The target is a tetratricopeptide repeat protein: MTTTTDPKFPDVEVQLTGEDGNAFFIVARVRKALERAGHREEAKQFFDQALKGTYDELIQTCMEWVTVH

The starting binder is a nanobody, numbered sequentially along its chain: QVQLVESGGGSVQAGGSLRLSCAASGSTDSILVMGWFRQAPGKEREGVAALLRKINYPYYANSVKGRFTVSLDNAKNTVYLQMNSLKPEDTALYYCAAGEEVSEYALDPRDFAYWGQGTQVTVSA

Co-folded model of the target and the binder:
């Protein structure tokens, strides 16, 4: 079992290593990365999905959508 | 179209505790973040704490971390600020704020569209 099932946008890369795990920081940065790559509607969908549950589910959603370092 | 009403302010001695409440009413479905800011006389307004509403995730200014706790009662649309180990420098007018935006900095006032009138907290030495 791996976390490496291809994310929806594997060429969108987000650096989160070394960050303090701040959910505000994480969700805003991923949304911005999707928008800068031209995926504006998908960024809205990501944002809505990431903020539905728990912190762990937010992290999981990020990994399902973009390449996280 | 969102109204915020703070309560719970007052005067206490240093080392004491207070609990602030902020009841939100109106069209609250789009609110993503609720938080607390404060302004002391002659100083700039500063962020105290914020909470991502849907996932119940808090963020605190370094000056209050470990002493203050923000929490939410979703059923009542009410955010609380529990303030322990109060110091004279915590004396300020405390504002409840709510926003429909989230940016990388949790305590950015530009993300907060709705503001209460404020409740005074005074901490005596």
């Amino acid at each position: 079992m791996t976390t490496t099932t291809d994310p929806k946008f594997p060429d969108v890369e987000v650096q989160l290593t070394g960050e303090d795990g701040n959910a505000f920081f994480i969700v805003a940065r991923v949304r911005k990365a999707l928008e800068r790559a031209g995926h504006r509607e998908e960024a809205k969908q990501f944002f809505d999905q990431a903020l539905k549950g728990t912190y762990d589910e937010l992290i999981q959603t990020c990994m399902e959508w973009v390449t996280v370092h | 179209q969102v109204q915020l009403v703070e309560s719970g302010g007052g005067s206490v001695q240093a080392g004491g505790s207070l609990r602030l409440s902020c009841a939100a009413s109106g069209s609250t479905d789009s609110i993503l973040v609720m938080g607390w800011f404060r302004q002391a006389p002659g100083k700039e307004r500063e962020g105290v704490a914020a909470l991502l509403r849907k996932i119940n995730y808090p963020y605190y200014a370094n000056s209050v971390k470990g002493r203050f706790t923000v929490s939410l009662d979703n059923a009542k649309n009410t955010v609380y600020l529990q303030m322990n180990s109060l110091k004279p420098e915590d004396t300020a007018l405390y504002y409840c704020a709510a926003g429909e935006e989230v940016s990388e900095y949790a305590l950015d006032p530009r993300d907060f569209a709705y503001w209460g009138q404020g409740t005074q907290v005074t901490v005596s030495a």

All structures here are predictions, and every effect on binding is computed from them rather than measured.

## Round 1: L51F+L52I

In the binder's CDR2, L51 only grazes target F24, while L52 rests against target A23 and F24. The binder bearing L51F+L52I is predicted to fall far short of the starting design, which remains our reference.

The variant has no reliable bound pose. Isoleucine branches closer to the backbone than leucine does, and phenylalanine adds bulk, so either change might disturb the fit around F24.

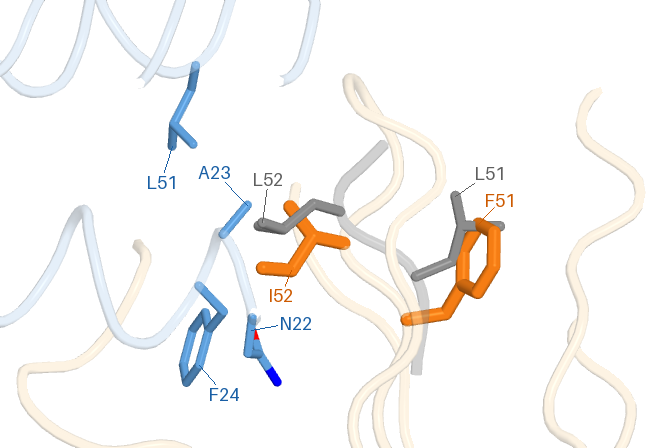
L51F+L52I beside target N22, A23, F24 and L51, with old side chains in gray, new ones in orange and target residues in blue. The close-ups each come from a single predicted structure, whose polar contacts are dashed; the text counts only contacts that most of the models share.

## Round 2: Y59F+V102T

Binder Y59 lies against target N22 and F24, and V102 in CDR3 touches target F24 and F47. Introduce Y59F+V102T and what you get is a steep decline in predicted binding.

No convincing complex emerges. One change removes a hydroxyl near a polar asparagine, and the other adds one beside greasy rings. Either could be a chemical mismatch.

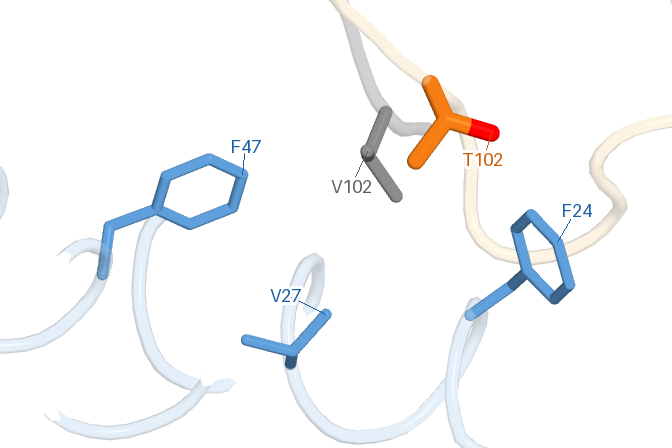
V102T, laid onto the reference pose, with target F24, V27 and F47.

## Round 3: I55V+Y57W

Binder I55 contacts target L51, G53 and T54. Binder Y57 hydrogen-bonds to the target backbone at G21 and A23 while nestling against N22, A23, F24 and Y55. Variant I55V+Y57W, modelled against the target, shows a large loss in affinity.

V55 keeps target L51 and reaches Y55, but lets go of G53 and T54. W57 covers much the same surface as tyrosine without its hydrogen bonds, a plausible part of the cost. Elsewhere, binder L32 picks up target L51, and binder E104 stops packing against target R29.

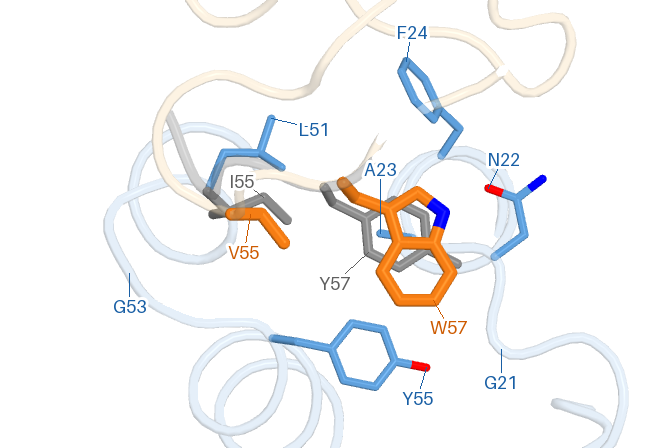
I55V+Y57W among target G21, N22, A23, F24, L51, G53 and Y55.

## Round 4: E104D+A106L

In CDR3, E104 leans on target F25 and R29, forming a salt bridge with the arginine, and A106 touches target F24. The binder bearing E104D+A106L underperforms the reference by a wide margin in the prediction.

Its placement is uncertain. Aspartate keeps the charge but may be too short to reach R29, while leucine may crowd F24.

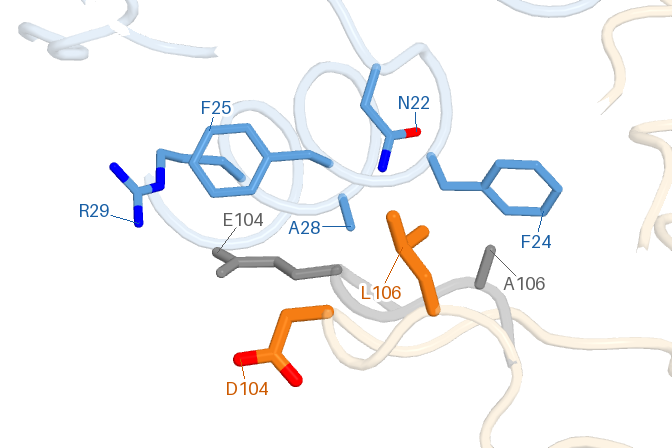
E104D+A106L, laid onto the reference pose, near target F24, F25 and R29.

## Round 5: I55H+A106V

Binder I55 sits on target L51, G53 and T54, and binder A106 on target F24. Introduce I55H+A106V and computed binding drops sharply.

There is no trustworthy pose to inspect. Histidine puts a polar ring where an aliphatic chain met leucine, and valine needs more room than alanine, so both are suspects.

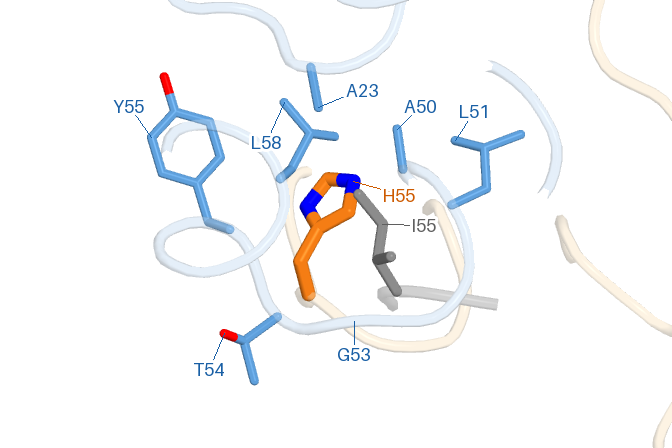
I55H with target L51, G53, T54 and Y55.

## Round 6: L52Y+A106V

Binder L52 and A106 both meet target F24, with L52 also touching A23. Variant L52Y+A106V, assessed against the target, gives a large predicted loss in affinity.

The binder finds no dependable position. Both replacements are bigger, which suggests overcrowding around F24, though their effects cannot be separated.

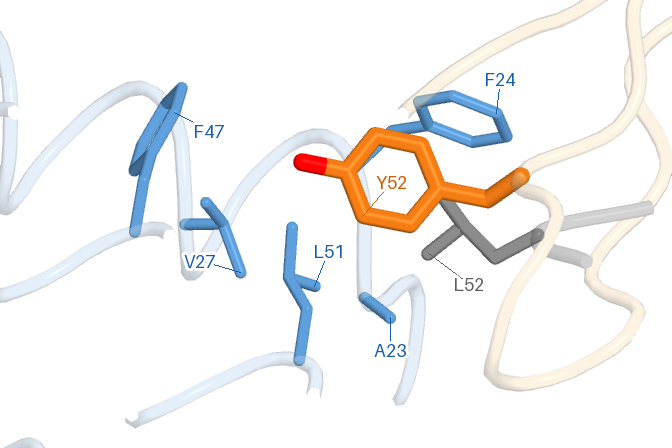
L52Y beside target A23, F24, V27, F47 and L51.

## Round 7: L52N+I55K

Binder L52 and I55 present a nonpolar face to target A23, F24 and L51. The binder bearing L52N+I55K is expected to bind far less well than the reference.

The prediction does not settle on a complex. An amide and a charged amine both interact well with water, and burying them against nonpolar side chains is probably costly.

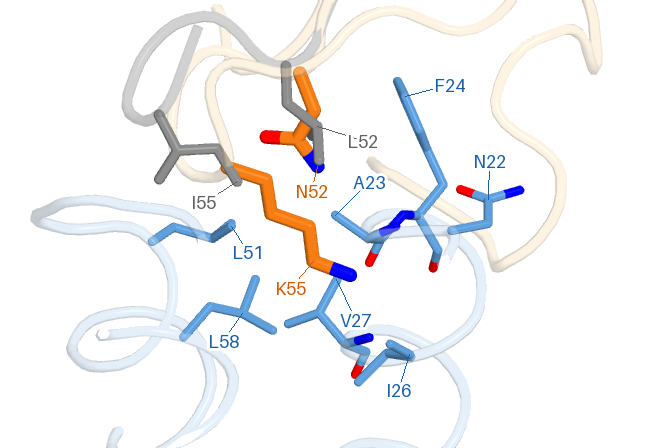
L52N+I55K, laid onto the reference pose, near target A23, F24, V27 and L51.

## Round 8: L51P+Y57L

Binder L51 brushes target F24, while binder Y57 hydrogen-bonds to the backbone of target G21 and A23. Introduce L51P+Y57L and the result is a severe decline in modelled binding.

No credible pose remains. Leucine's side chain cannot form hydrogen bonds, and proline may distort the strand leading into CDR2.

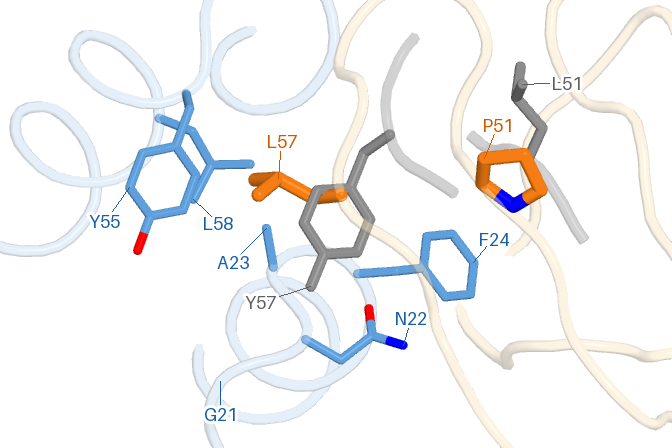
L51P+Y57L with target G21, N22, A23, F24 and Y55.

## Round 9: V102M+A106I

Binder V102 meets target F24 and F47, and binder A106 also rests on F24. For variant V102M+A106I, the computed result is a large loss in affinity.

The complex is too uncertain to show new contacts. Both side chains stay hydrophobic, so size or shape is a likelier problem than polarity.

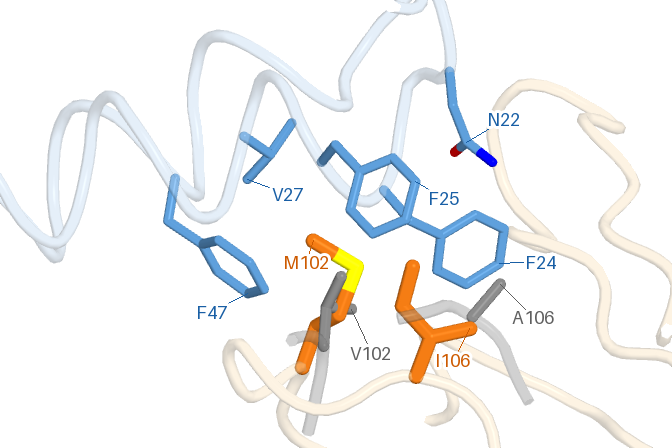
V102M+A106I near target F24, F25, V27 and F47.

## Round 10: L52A+I55P

Binder L52 covers target A23 and F24, and binder I55 lies over target L51, G53 and T54, where a helix ends. The binder bearing L52A+I55P trails the reference badly in predicted binding.

It cannot be placed with confidence. Alanine may leave a gap beside F24, and proline may bend CDR2 away from its original shape.

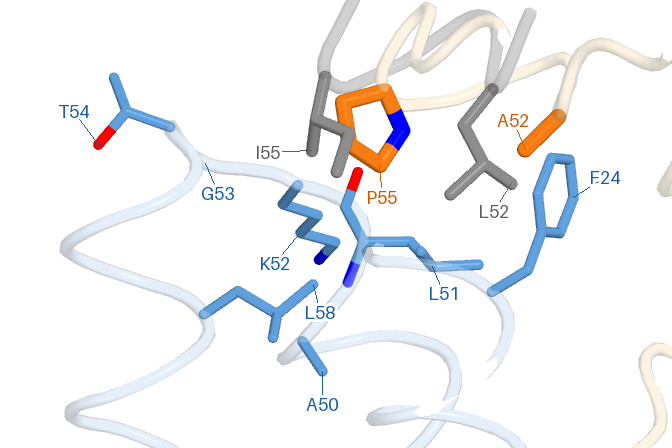
L52A+I55P with target F24, L51, G53 and T54.

## Round 11: Y57L+Y59L

Both binder tyrosines contact target N22 and F24, with Y57 also reaching G21, A23 and Y55. Introduce Y57L+Y59L and what you get is much weaker predicted binding.

No clear binding mode appears. Leucine is hydrophobic but offers neither a flat ring nor a hydroxyl, and this partly polar patch may need those features.

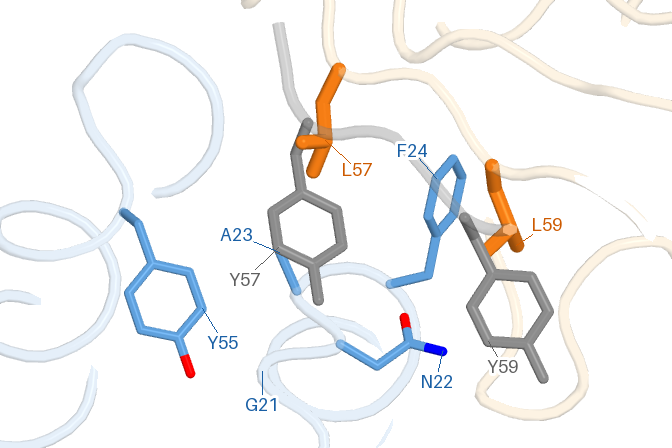
Y57L+Y59L beside target G21, N22, A23, F24 and Y55.

## Round 12: L32F+Y57D

L32 in CDR1 touches target F47, while binder Y57 sits among target N22, A23, F24 and Y55. Variant L32F+Y57D, modelled against the target, suffers a heavy loss in affinity.

The pose is unresolved. Aspartate would trade a broad ring for a charge that may be hard to bury, and the binder's new phenylalanine may be too large beside F47.

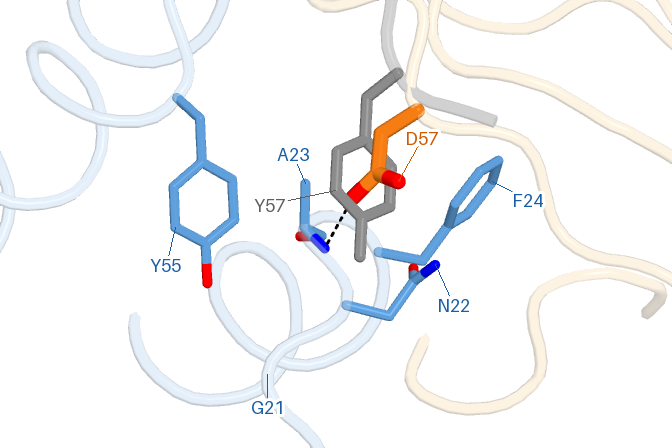
Y57D with target G21, N22, A23, F24 and Y55.

## Round 13: V33Y+Y59F

Binder V33 and Y59 both press against target F24, and Y59 also meets N22. The binder bearing V33Y+Y59F is predicted to perform far below the reference.

Again there is no reliable complex. Tyrosine may not fit the space valine fills, though the missing hydroxyl at position 59 could also matter.

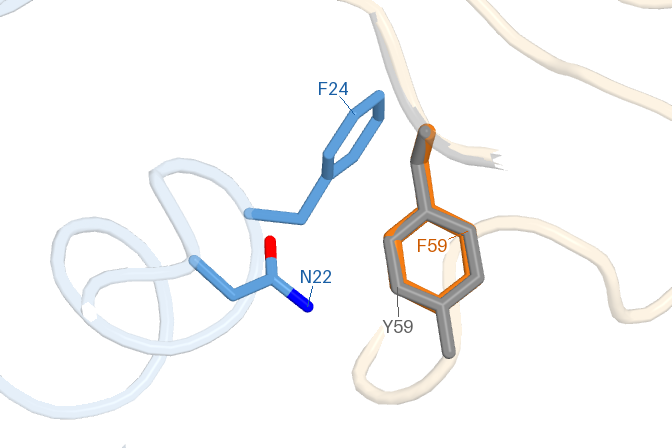
Y59F, laid onto the reference pose, beside target N22 and F24.

## Round 14: M34L+A106P

M34 in CDR1 has no consistent contact with the target, while binder A106 touches target F24. Introduce M34L+A106P and what you get is an improvement in predicted binding. This variant becomes the reference.

P106 still meets F24, and L34 makes no lasting target contact. Binder L52 now reaches target L51, while binder E104 loses its packing against target R29.

Proline's compact ring may steady CDR3 without the projecting branches of leucine, valine or isoleucine. L34 might instead adjust the nanobody's own packing, so the credit belongs to the pair.

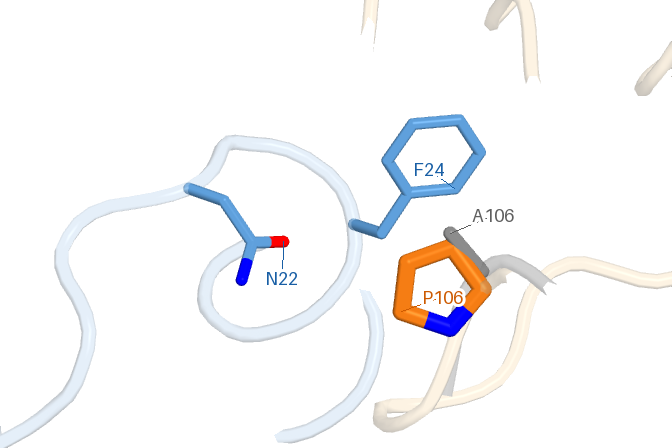
A106P beside target N22 and F24.

## Round 15: K54R+E101D

K54 in CDR2 lies against target L51, and E101 in CDR3 has no regular partner on the target. Variant K54R+E101D, assessed against the target, shows a gain in computed affinity. Both changes join M34L+A106P in the reference.

R54 keeps the contact with L51, forms a salt bridge with target D48, and hydrogen-bonds to the backbone of both. D101 forms a salt bridge with target R31.

Neither change alters charge, so geometry is the likely explanation. Arginine offers a broader set of hydrogen-bond donors, and the shorter aspartate may hold its carboxylate in a better spot. Their separate contributions are unknown.

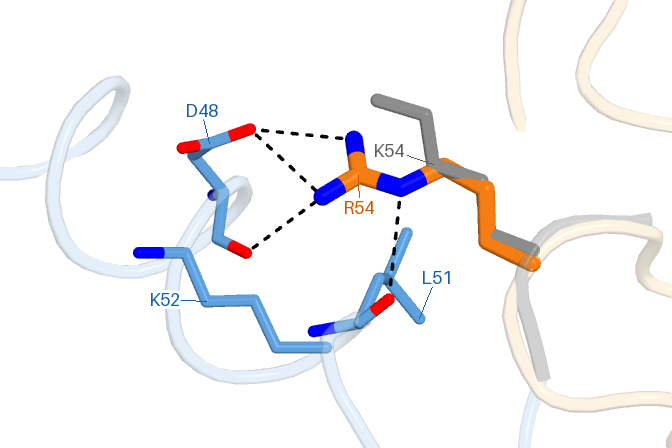
K54R with target D48, L51 and K52.

## Round 16: L32P+Y59F

Binder L32 contacts target F47, and binder Y59 contacts target N22 and F24. The binder bearing L32P+Y59F falls far behind the reference in predicted binding, and neither change is kept.

P32 and F59 touch the same partners as before, but binder R54 loses its salt bridge with target D48. Proline might reshape CDR1 and shift the neighbouring loop, or tyrosine's hydroxyl might matter in a way these contacts do not reveal.

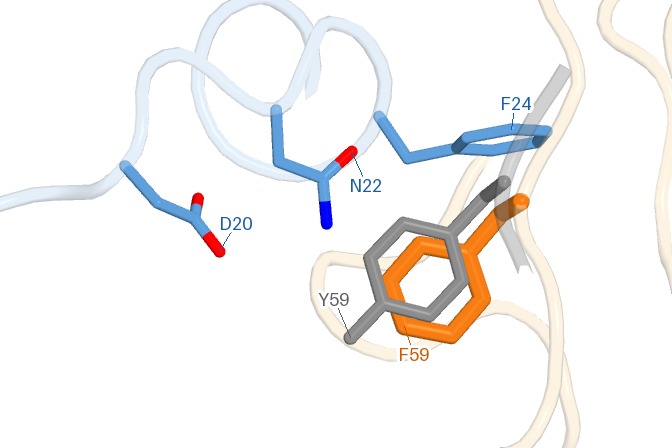
Y59F near target D20, N22 and F24.

## Round 17: P58A+S103Y

P58 in CDR2 makes no persistent target contact, and S103 in CDR3 only skims target F24, F25 and A28. Introduce P58A+S103Y and predicted binding improves, so the reference takes on both changes.

A58 still has no regular partner, and Y103 just brushes F24 and A28. These contacts do not explain the gain.

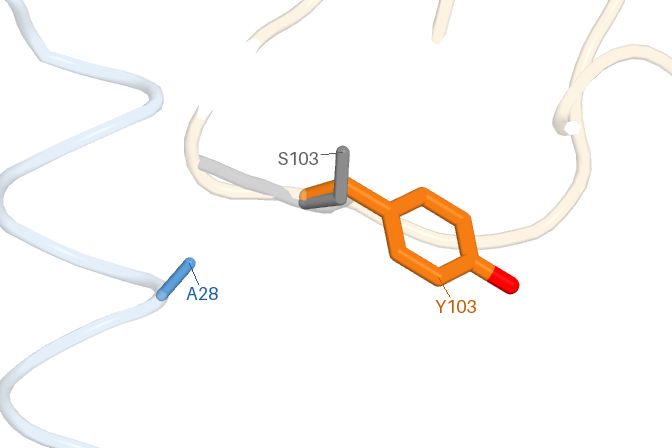
S103Y beside target A28.

## What this target wants

The best design carries M34L+K54R+P58A+E101D+S103Y+A106P. It has a confidently modelled interface and is predicted to bind far better than the starting nanobody.

Its sequence is: QVQLVESGGGSVQAGGSLRLSCAASGSTDSILVLGWFRQAPGKEREGVAALLRRINYAYYANSVKGRFTVSLDNAKNTVYLQMNSLKPEDTALYYCAAGEDVYEYPLDPRDFAYWGQGTQVTVSA

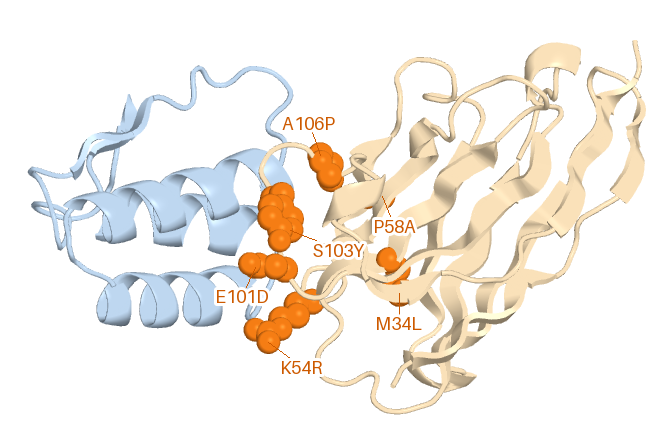
The whole final complex, with the target in pale blue, the binder in pale orange and side chains that differ from the start as orange spheres.

The predictions favor a close-fitting hydrophobic surround for target F24, built from binder V33, A50, L52, Y57, Y59, V102 and P106. Binder L32 and V102 cover target F47, while L52, R54 and I55 cover target L51. The preferred pattern is aliphatic side chains of the original size at 32, 33, 52, 55 and 102, tyrosines at 57 and 59, and a compact residue at 106. Y57 keeps its packing in the final model, although its initial hydrogen bonds are no longer evident.

Around that core, the predictions favor complementary charges: binder R54 with target D48, D101 with target R31, and E104 with target R29. In the final complex, E104 also lies against target F25 and R29, and the backbone of V102 hydrogen-bonds to R31.

They disfavor pairs of changes that enlarge, shrink or add polarity to the aliphatic core, put proline at 32, 51 or 55, or replace either tyrosine. Because changes always come in twos, these are patterns rather than verdicts on single residues. The predicted gains come from leaving the core nearly intact, with proline at 106 as the exception, and adjusting the positions around it.